Student: The target is a bacterial DUF2185 domain-containing protein, with the sequence MKQPNSDWFSPLDPAVITTEAVAQRRQPVTRIVHEDGHGGWQFYDDIEPLRGPVVLPKPDMLALDPSLALVTDLPVGWEATRETVSDPWVRSELP

The starting minibinder is RKKQRFRLIEKNPIDYEKEGDDLIGILYIVVEDNDGNYYLIEAVFKNDKFVYSTYEKIDKYIAQ

Folding the sequences together gives this model.
């Protein structure tokens, strides 16, 4: 196991939070936040004013943006950001 | 520009009930945005599959 703290694949935590812009495919995901708790996986565009919250099942979130599979090991207490969909994810701890 | 997000206020388990042959799961989530707005989310699952979710803005005293 590469990341003992990843809960993306846990059947006990089936849902994530995102924005209306992301859920409606108006904007790409450019920021991921992982905090402890149900709905602790969060996906943001950081472009439009924040609207939501919108809850989706994890498989639907991956269907919206398959590149998210690259960060399903993001630990609790961390965020991942990218400038555009073509840029690699950069990880940092949440403040 | 400050980064906005929905901060989790409560860590609630999924509440399951049987309805006939089906297992219905209901998850309530309370979040706060950076402007101090609180939202109650209801997410509904049937036999471990997502059915729908809704959200509504709620008063801070209701959110507790």
């Amino acid at each position: 196991m590469k990341q003992p703290n990843s809960d993306w694949f846990s059947p006990l935590d089936p849902a994530v939070i995102t924005t209306e812009a992301v859920a409606q495919r108006r904007q790409p995901v450019t920021r991921i936040v992982h905090e402890d708790g149900h709905g602790g996986w969060q996906f943001y565009d950081d472009i439009e004013p924040l609207r939501g919250p919108v809850v989706l099942p994890k498989p639907d979130m991956l269907a919206l943006d398959p590149s998210l599979a690259l960060v399903t090991d993001l630990p609790v207490g961390w965020e991942a950001t990218r400038e555009t969909v073509s840029d690699p994810w950069v990880r940092s701890e949440l403040p | 520009r400050k980064k906005q997000r929905f901060r989790l206020i409560e860590k609630n388990p999924i509440d399951y009930e049987k309805e006939g042959d089906d297992l219905i799961g209901i998850l309530y989530i309370v979040v706060e945005d950076n402007d101090g707005n609180y939202y109650l989310i209801e997410a509904v699952f049937k036999n471990d599959k997502f059915v729908y979710s809704t959200y509504e803005k709620i008063d801070k005293y209701i959110a507790q």

Tutor: Plausible as they may be, all the structures and binding effects here are predictions, not measurements.

Student: Judge the binder variant K3L+R5D+F6V+Y55F: does predicted binding drop?

Tutor: Yes, sharply. In the starting binder, K3 and R5 form salt bridges with the target's E79 and E35, F6 lies against its Y44, L50, G52 and P53, and Y55 hydrogen-bonds to its E20. The variant has no reliable modelled placement, so its contacts cannot be read and no single substitution can be blamed. The start remains the working design.

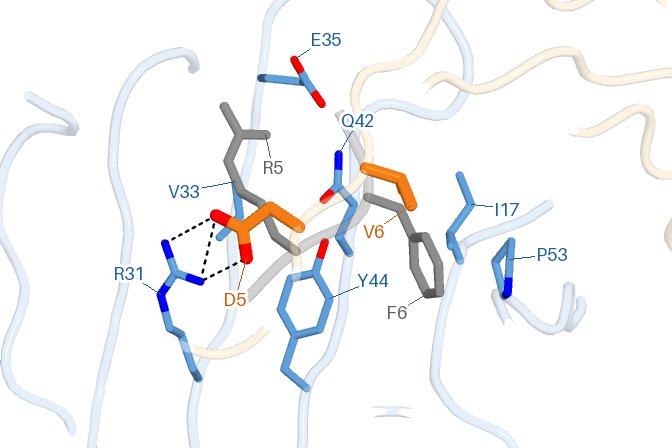
F6V and R5D near the target's R31, E35, Y44 and P53, with old side chains gray, new ones orange and target residues blue. Here and below, any dashes link polar atoms that lie close in one sampled model; a bond that most other predictions lack is treated as absent in the text.

Student: Does Q4N+R5Y+Y39L+Y55G weaken or strengthen the modelled grip?

Tutor: It weakens it. N4 keeps the backbone hydrogen bond to the target's R31 but leaves its L50, and Y5 gives up the salt bridge to its E35. L39 only grazes the target's P53, while G55 has no side chain to reach P53 or E20. Any of these losses could matter, and the start stays.

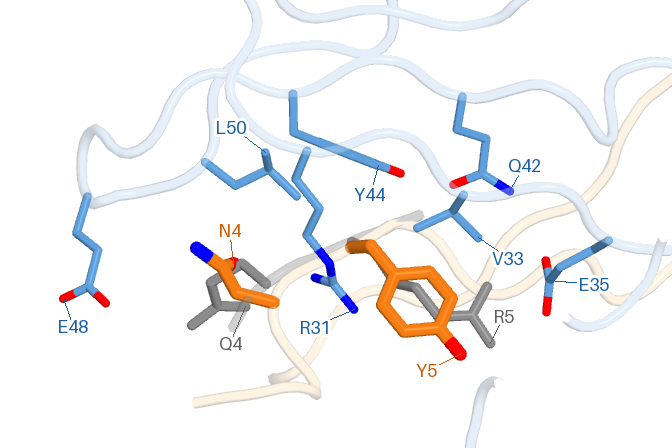
R5Y and Q4N near the target's R31, E35, Y44 and L50.

Student: What is the net effect of I9L?

Tutor: A predicted gain in binding. Neither residue at this first-strand position makes lasting contact with the target, though the neighbouring binder L8 now touches the target's H38. The strand may settle differently, but the contacts offer no firm explanation. I9L enters the working design.

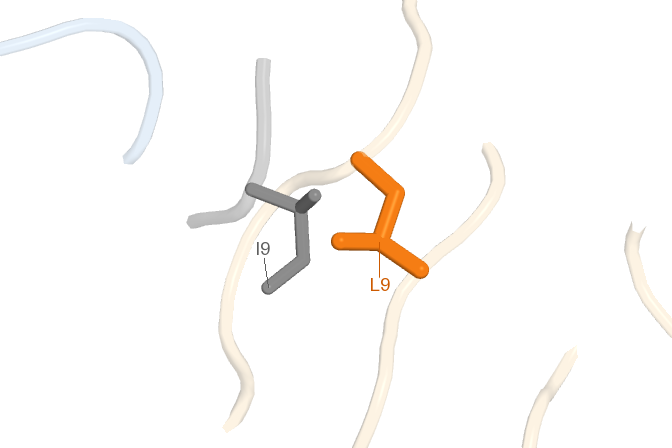
I9L, with no target residue close enough to draw.

Student: Is L8V a favourable change?

Tutor: Yes, it is predicted to be favourable. Leucine touches the target's H38, whereas valine touches both H38 and G39. Valine is shorter and suits a strand, which may help it sit close to this target loop. L8V is carried forward.

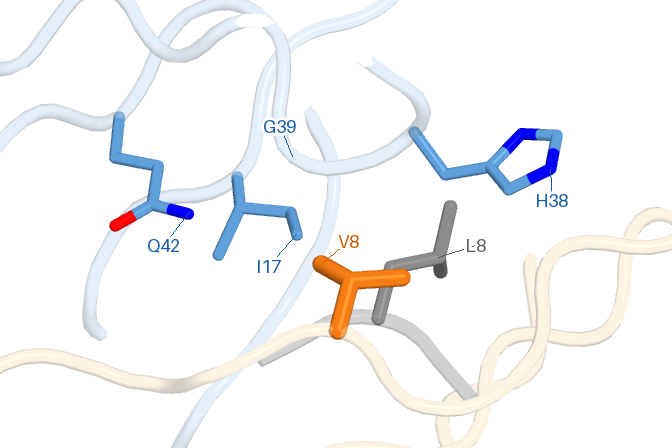
L8V beside the target's H38 and G39.

Student: Explain what K3R+F6W+E10Q+Y39W does to binding.

Tutor: It enhances predicted binding. In the binder's N-terminal loop, R3 keeps the salt bridge to the target's E79 and adds contact with its T81, though it still lies near the like-charged R31. W6 retains the target's Y44, L50, R51 and P53 and spreads to I17, T18, T19 and G52. Q10, like the glutamate before it, stays off the target, and W39 meets the target's P53 as tyrosine does. The larger ring at 6 is a plausible contributor, but this design cannot apportion credit. All four join the working design.

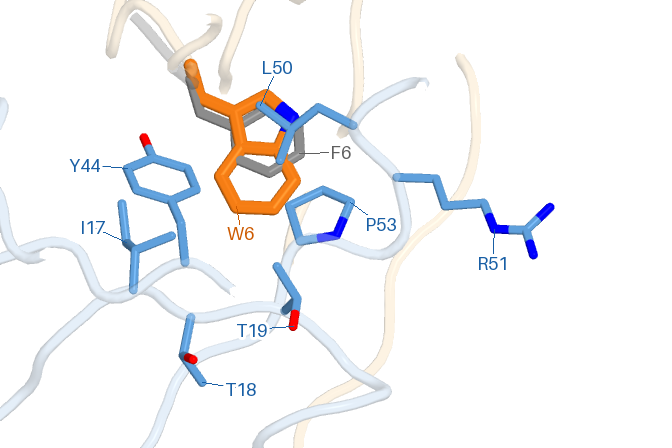
F6W among the target's I17, T18, T19, Y44, L50, R51 and P53.

Student: Judge R3Q+R5G+L9A+S53D: does modelled binding drop?

Tutor: Yes, steeply. Q3 and G5 forfeit the salt bridges to the target's E79 and E35, along with most of the arginines' packing. A9 loses a faint touch on its H38. On the binder's fifth strand, D53 no longer hydrogen-bonds to the backbone of the target's V55. With so much disturbed, the cause is unresolved, and none is kept.

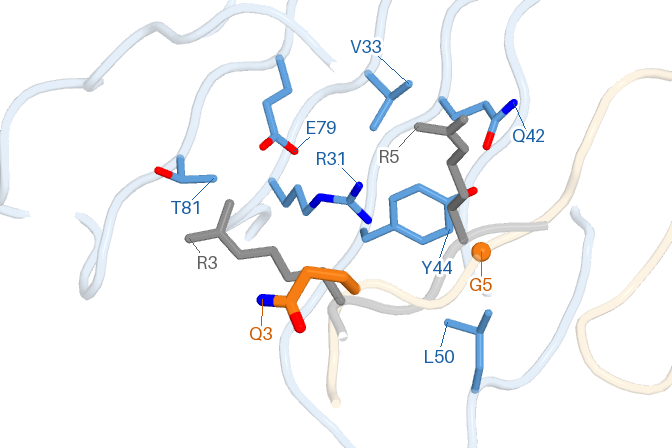
R5G and R3Q near the target's R31, V33, Y44, E79 and T81.

Student: Does R5Y alone weaken or strengthen the grip?

Tutor: It weakens it, by prediction. Tyrosine rests against the same target residues as arginine, V33, E35, Y44 and L94, but its link to E35 is a hydrogen bond instead of a salt bridge. That suggests the positive charge matters beyond simply filling the space. R5 stays.

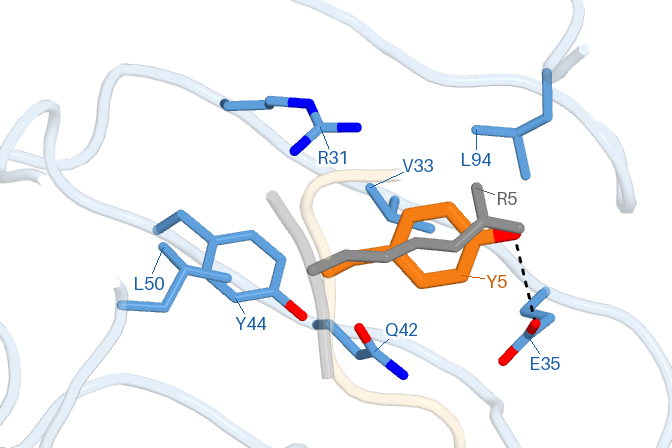
R5Y beside the target's V33, E35, Y44 and L94.

Student: What is the net effect of K11R on the working design?

Tutor: Essentially none on predicted binding. Both residues form a salt bridge from the binder's first strand to the target's D13. Arginine also touches the target's H38 and hydrogen-bonds to the backbone of A15 and H38, with no evident benefit, perhaps because those groups could otherwise bond to water. K11 stays.

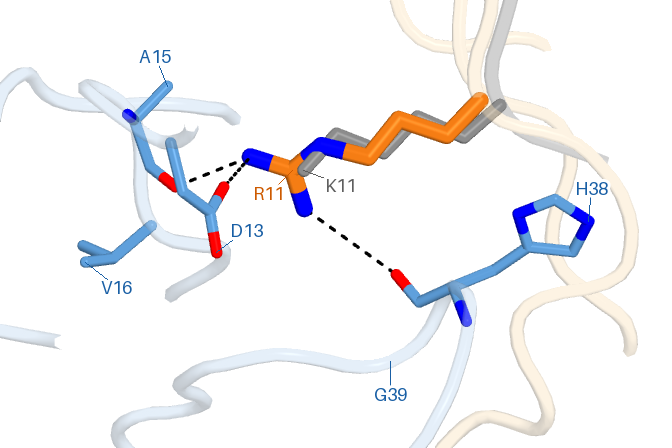
K11R near the target's D13, A15 and H38.

Student: Is S53V favourable for binding?

Tutor: No, it is predicted to be strongly unfavourable. The binder's serine nestles against the target's V54 and V55 and hydrogen-bonds to the V55 backbone. Valine has no hydroxyl for that bond and only brushes V55. Losing the bond is a likely cause, though contacts elsewhere shift too. S53 is retained.

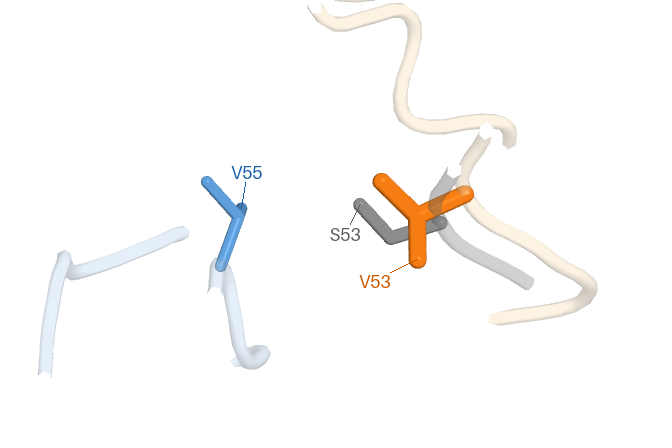
S53V beside the target's V55, with the old binder laid onto the new pose.

Student: Explain what S53M does to binding.

Tutor: It greatly impairs predicted binding. Methionine keeps contact with the target's V54 and V55 but lacks the hydrogen bond. Aspartate, valine and methionine all lose that bond, so I infer that this spot needs a small side chain able to bond to the target's backbone, and that hydrophobic contact is no replacement. The working design is unchanged.

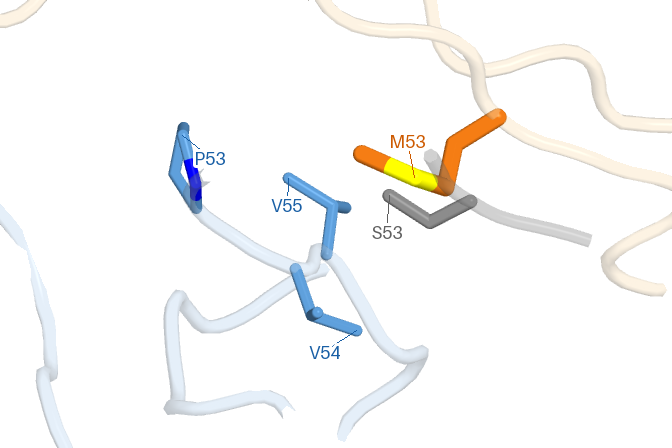
S53M near the target's P53, V54 and V55.

Student: Judge W6F: does predicted binding drop?

Tutor: Yes, by a lot. Phenylalanine still meets the target's I17, Y44, L50, G52 and P53, and gains a backbone hydrogen bond to its Q42, but loses T18, T19 and R51. Tryptophan's double ring probably fills this broad site better. This reversal isolates position 6 and supports its part in the earlier combined gain. W6 stays.

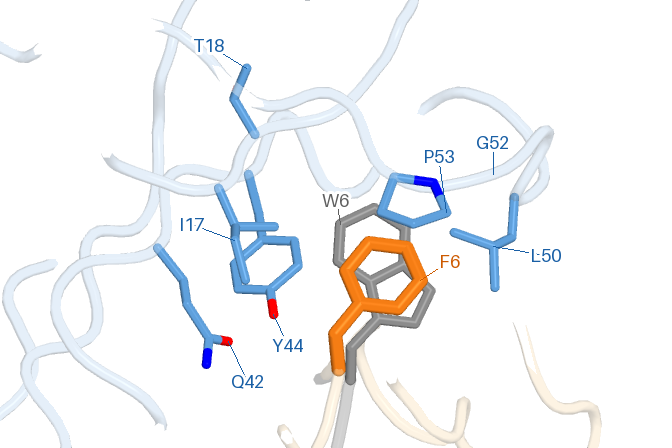
W6F among the target's I17, T18, Q42, Y44, L50 and P53.

Student: Does Q4P+W6F+W39Y+I41A weaken or strengthen the modelled grip?

Tutor: It weakens it. P4 preserves glutamine's contacts with the target's R31 and L50, and Y39 keeps the target's P53 while adding G52. F6 again misses its T18 and T19. On the fourth strand, A41 hardly reaches the target, where isoleucine lies against P53 and V54. The loss is smaller than with W6F alone, which the contacts don't clearly explain. None is adopted.

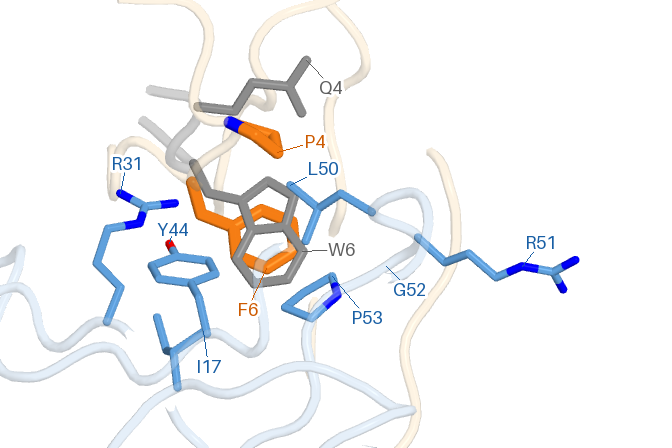
W6F and Q4P near the target's I17, R31, Y44, L50 and P53.

Student: What is the net effect of F45W?

Tutor: No appreciable change in predicted binding. The binder's F45, on the fourth strand, has no persistent target contact. Tryptophan just skims the target's A15, V55 and P57, while the binder's F50 loses touch with V55. Extra bulk at this fringe seems to buy little, and F45 remains.

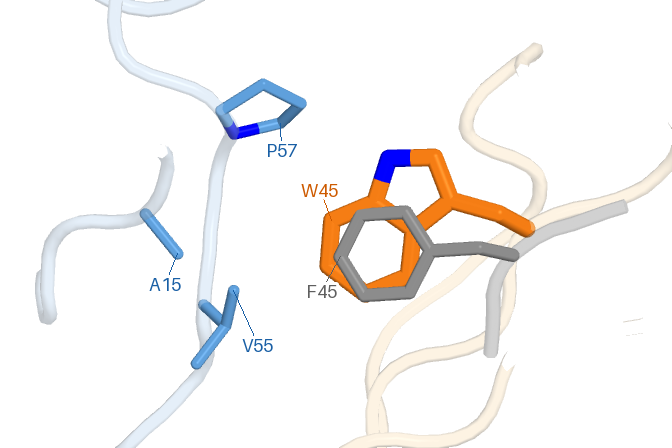
F45W near the target's A15, V55 and P57.

Student: Is F50K a favourable change?

Tutor: No, the prediction is unfavourable. From the fifth strand, phenylalanine covers the target's V55, L56 and P57. Lysine still touches L56 and P57, but trades packing against V55 for a hydrogen bond to its backbone. A flexible, charged chain probably covers this nonpolar patch less well than a ring. F50 stays.

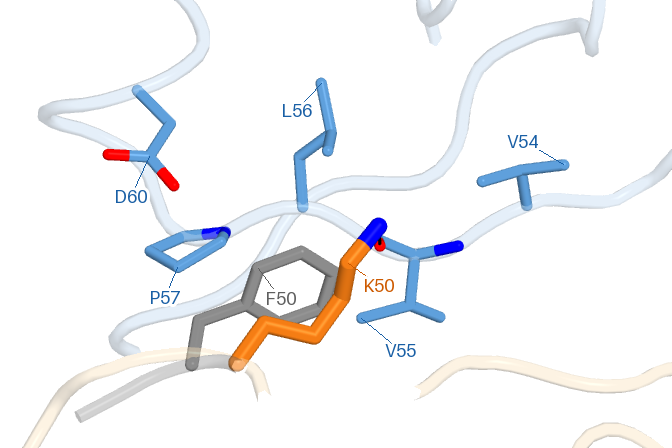
F50K beside the target's V55, L56, P57 and D60.

Student: Explain what V31I does to binding.

Tutor: It leaves predicted binding about the same. Valine and isoleucine both reach from the binder's third strand to the target's P53. The extra carbon is apparently tolerated but finds no new partner. The working design keeps V31.

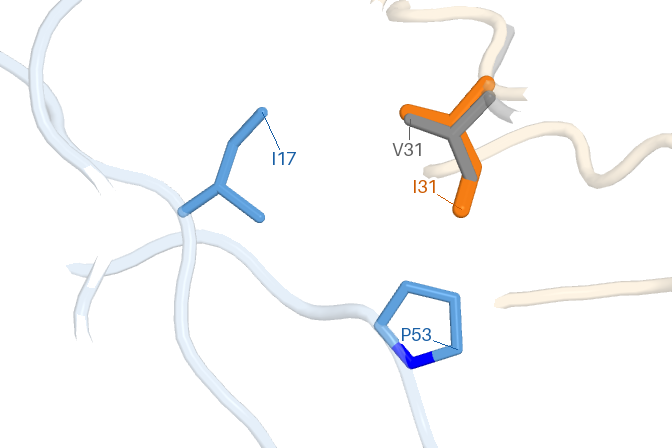
V31I near the target's I17 and P53.

Student: Judge Q4R+R5Y+K11F+I29V: does modelled binding drop?

Tutor: Yes, it drops. R4 keeps its contacts and adds a salt bridge to the target's D45 and a hydrogen bond to its I47 backbone. However, Y5 and F11 give up the salt bridges to the target's E35 and D13, with F11 lying against H38 and G39 instead. The shorter V29 loosens contact with the target's I17. Any benefit from R4 is hidden in the combination, and none is kept.

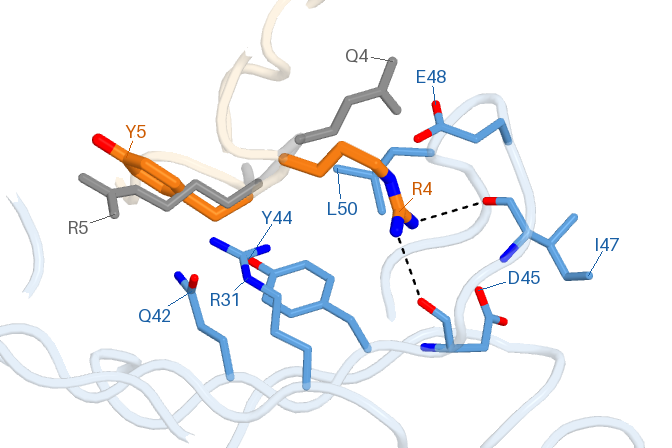
R5Y and Q4R near the target's R31, Y44, D45, I47 and L50.

Student: Does V31A weaken or strengthen the grip?

Tutor: It weakens the predicted grip. Alanine no longer reaches the target's P53. Since isoleucine is tolerated, this position seems to need a nonpolar side chain at least as large as valine. V31 stays.

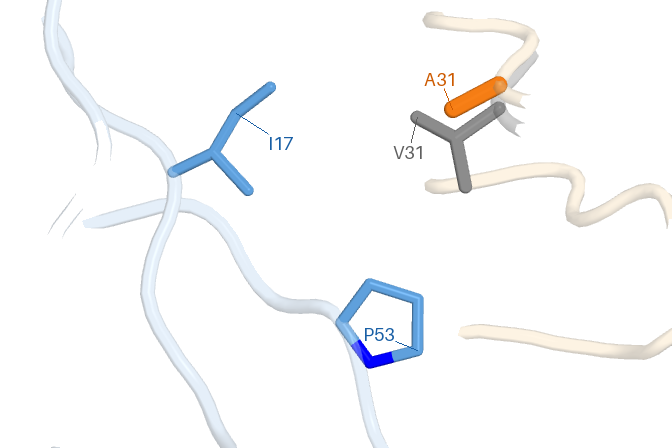
V31A near the target's I17 and P53.

Student: What is the net effect of Q4S+W6F+V8I+P13K?

Tutor: A large loss in predicted binding. S4 retains the target's R31 and L50, I8 adds its I17 to H38 and G39, and binder position 13 stays off the target as either residue. F6 loses the target's T18, T19, R51 and G52. W6F is costly on its own and could account for this, leaving the other substitutions unjudged. None is carried forward.

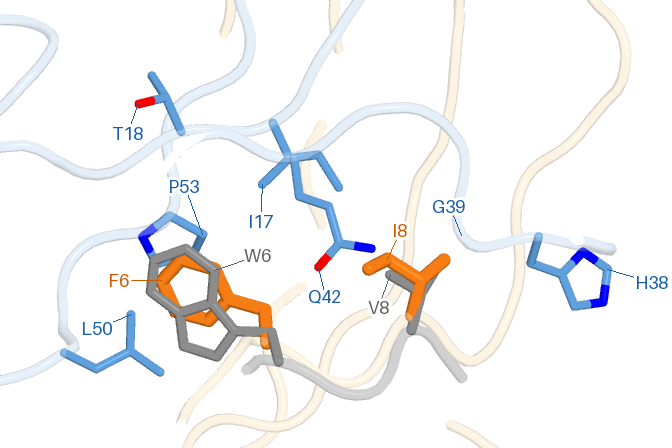
W6F and V8I near the target's I17, T18, H38, G39, L50 and P53.

Student: Which design is best overall?

Tutor: The working design carrying K3R+F6W+L8V+I9L+E10Q+Y39W. It is predicted to bind far better than the start, with a confidently modelled interface. Its sequence is RKRQRWRVLQKNPIDYEKEGDDLIGILYIVVEDNDGNYWLIEAVFKNDKFVYSTYEKIDKYIAQ

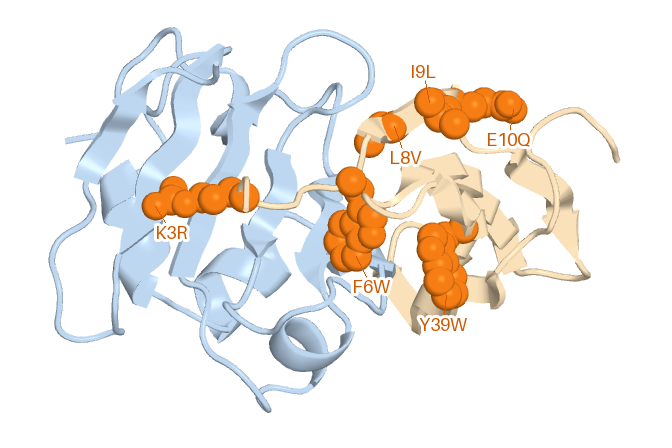
The whole final complex, with the target pale blue, the binder pale orange and side chains that differ from the start as orange spheres.

Student: What does this target want from a binder?

Tutor: The predictions most clearly favour tryptophan at binder position 6, spanning the target's I17 to T19, Y44 and L50 to P53, and serine at 53, bonded to the target's V55 backbone.

They also favour nonpolar cover over the target's P53 to P57: valine or isoleucine at binder position 31 and phenylalanine at 50. The binder's W39, I41 and Y55 share that surface, with Y55 also bonding to the target's E20, though they are changed only in combinations. On the first strand, valine is preferred to leucine at 8, and leucine to isoleucine at 9, the latter for unclear reasons.

Positive side chains meet the target's acids. Arginine at binder position 5, facing E35, has the best support. Lysine and arginine serve equally at 11, facing D13, while the arginine at 3, facing E79, is never tested alone.

The predictions argue against shrinking positions 6 or 31, putting nonpolar residues at 53, removing the charge at 5 or placing lysine at 50. Extra contacts at the margins, as with K11R and F45W, bring no expected gain by themselves.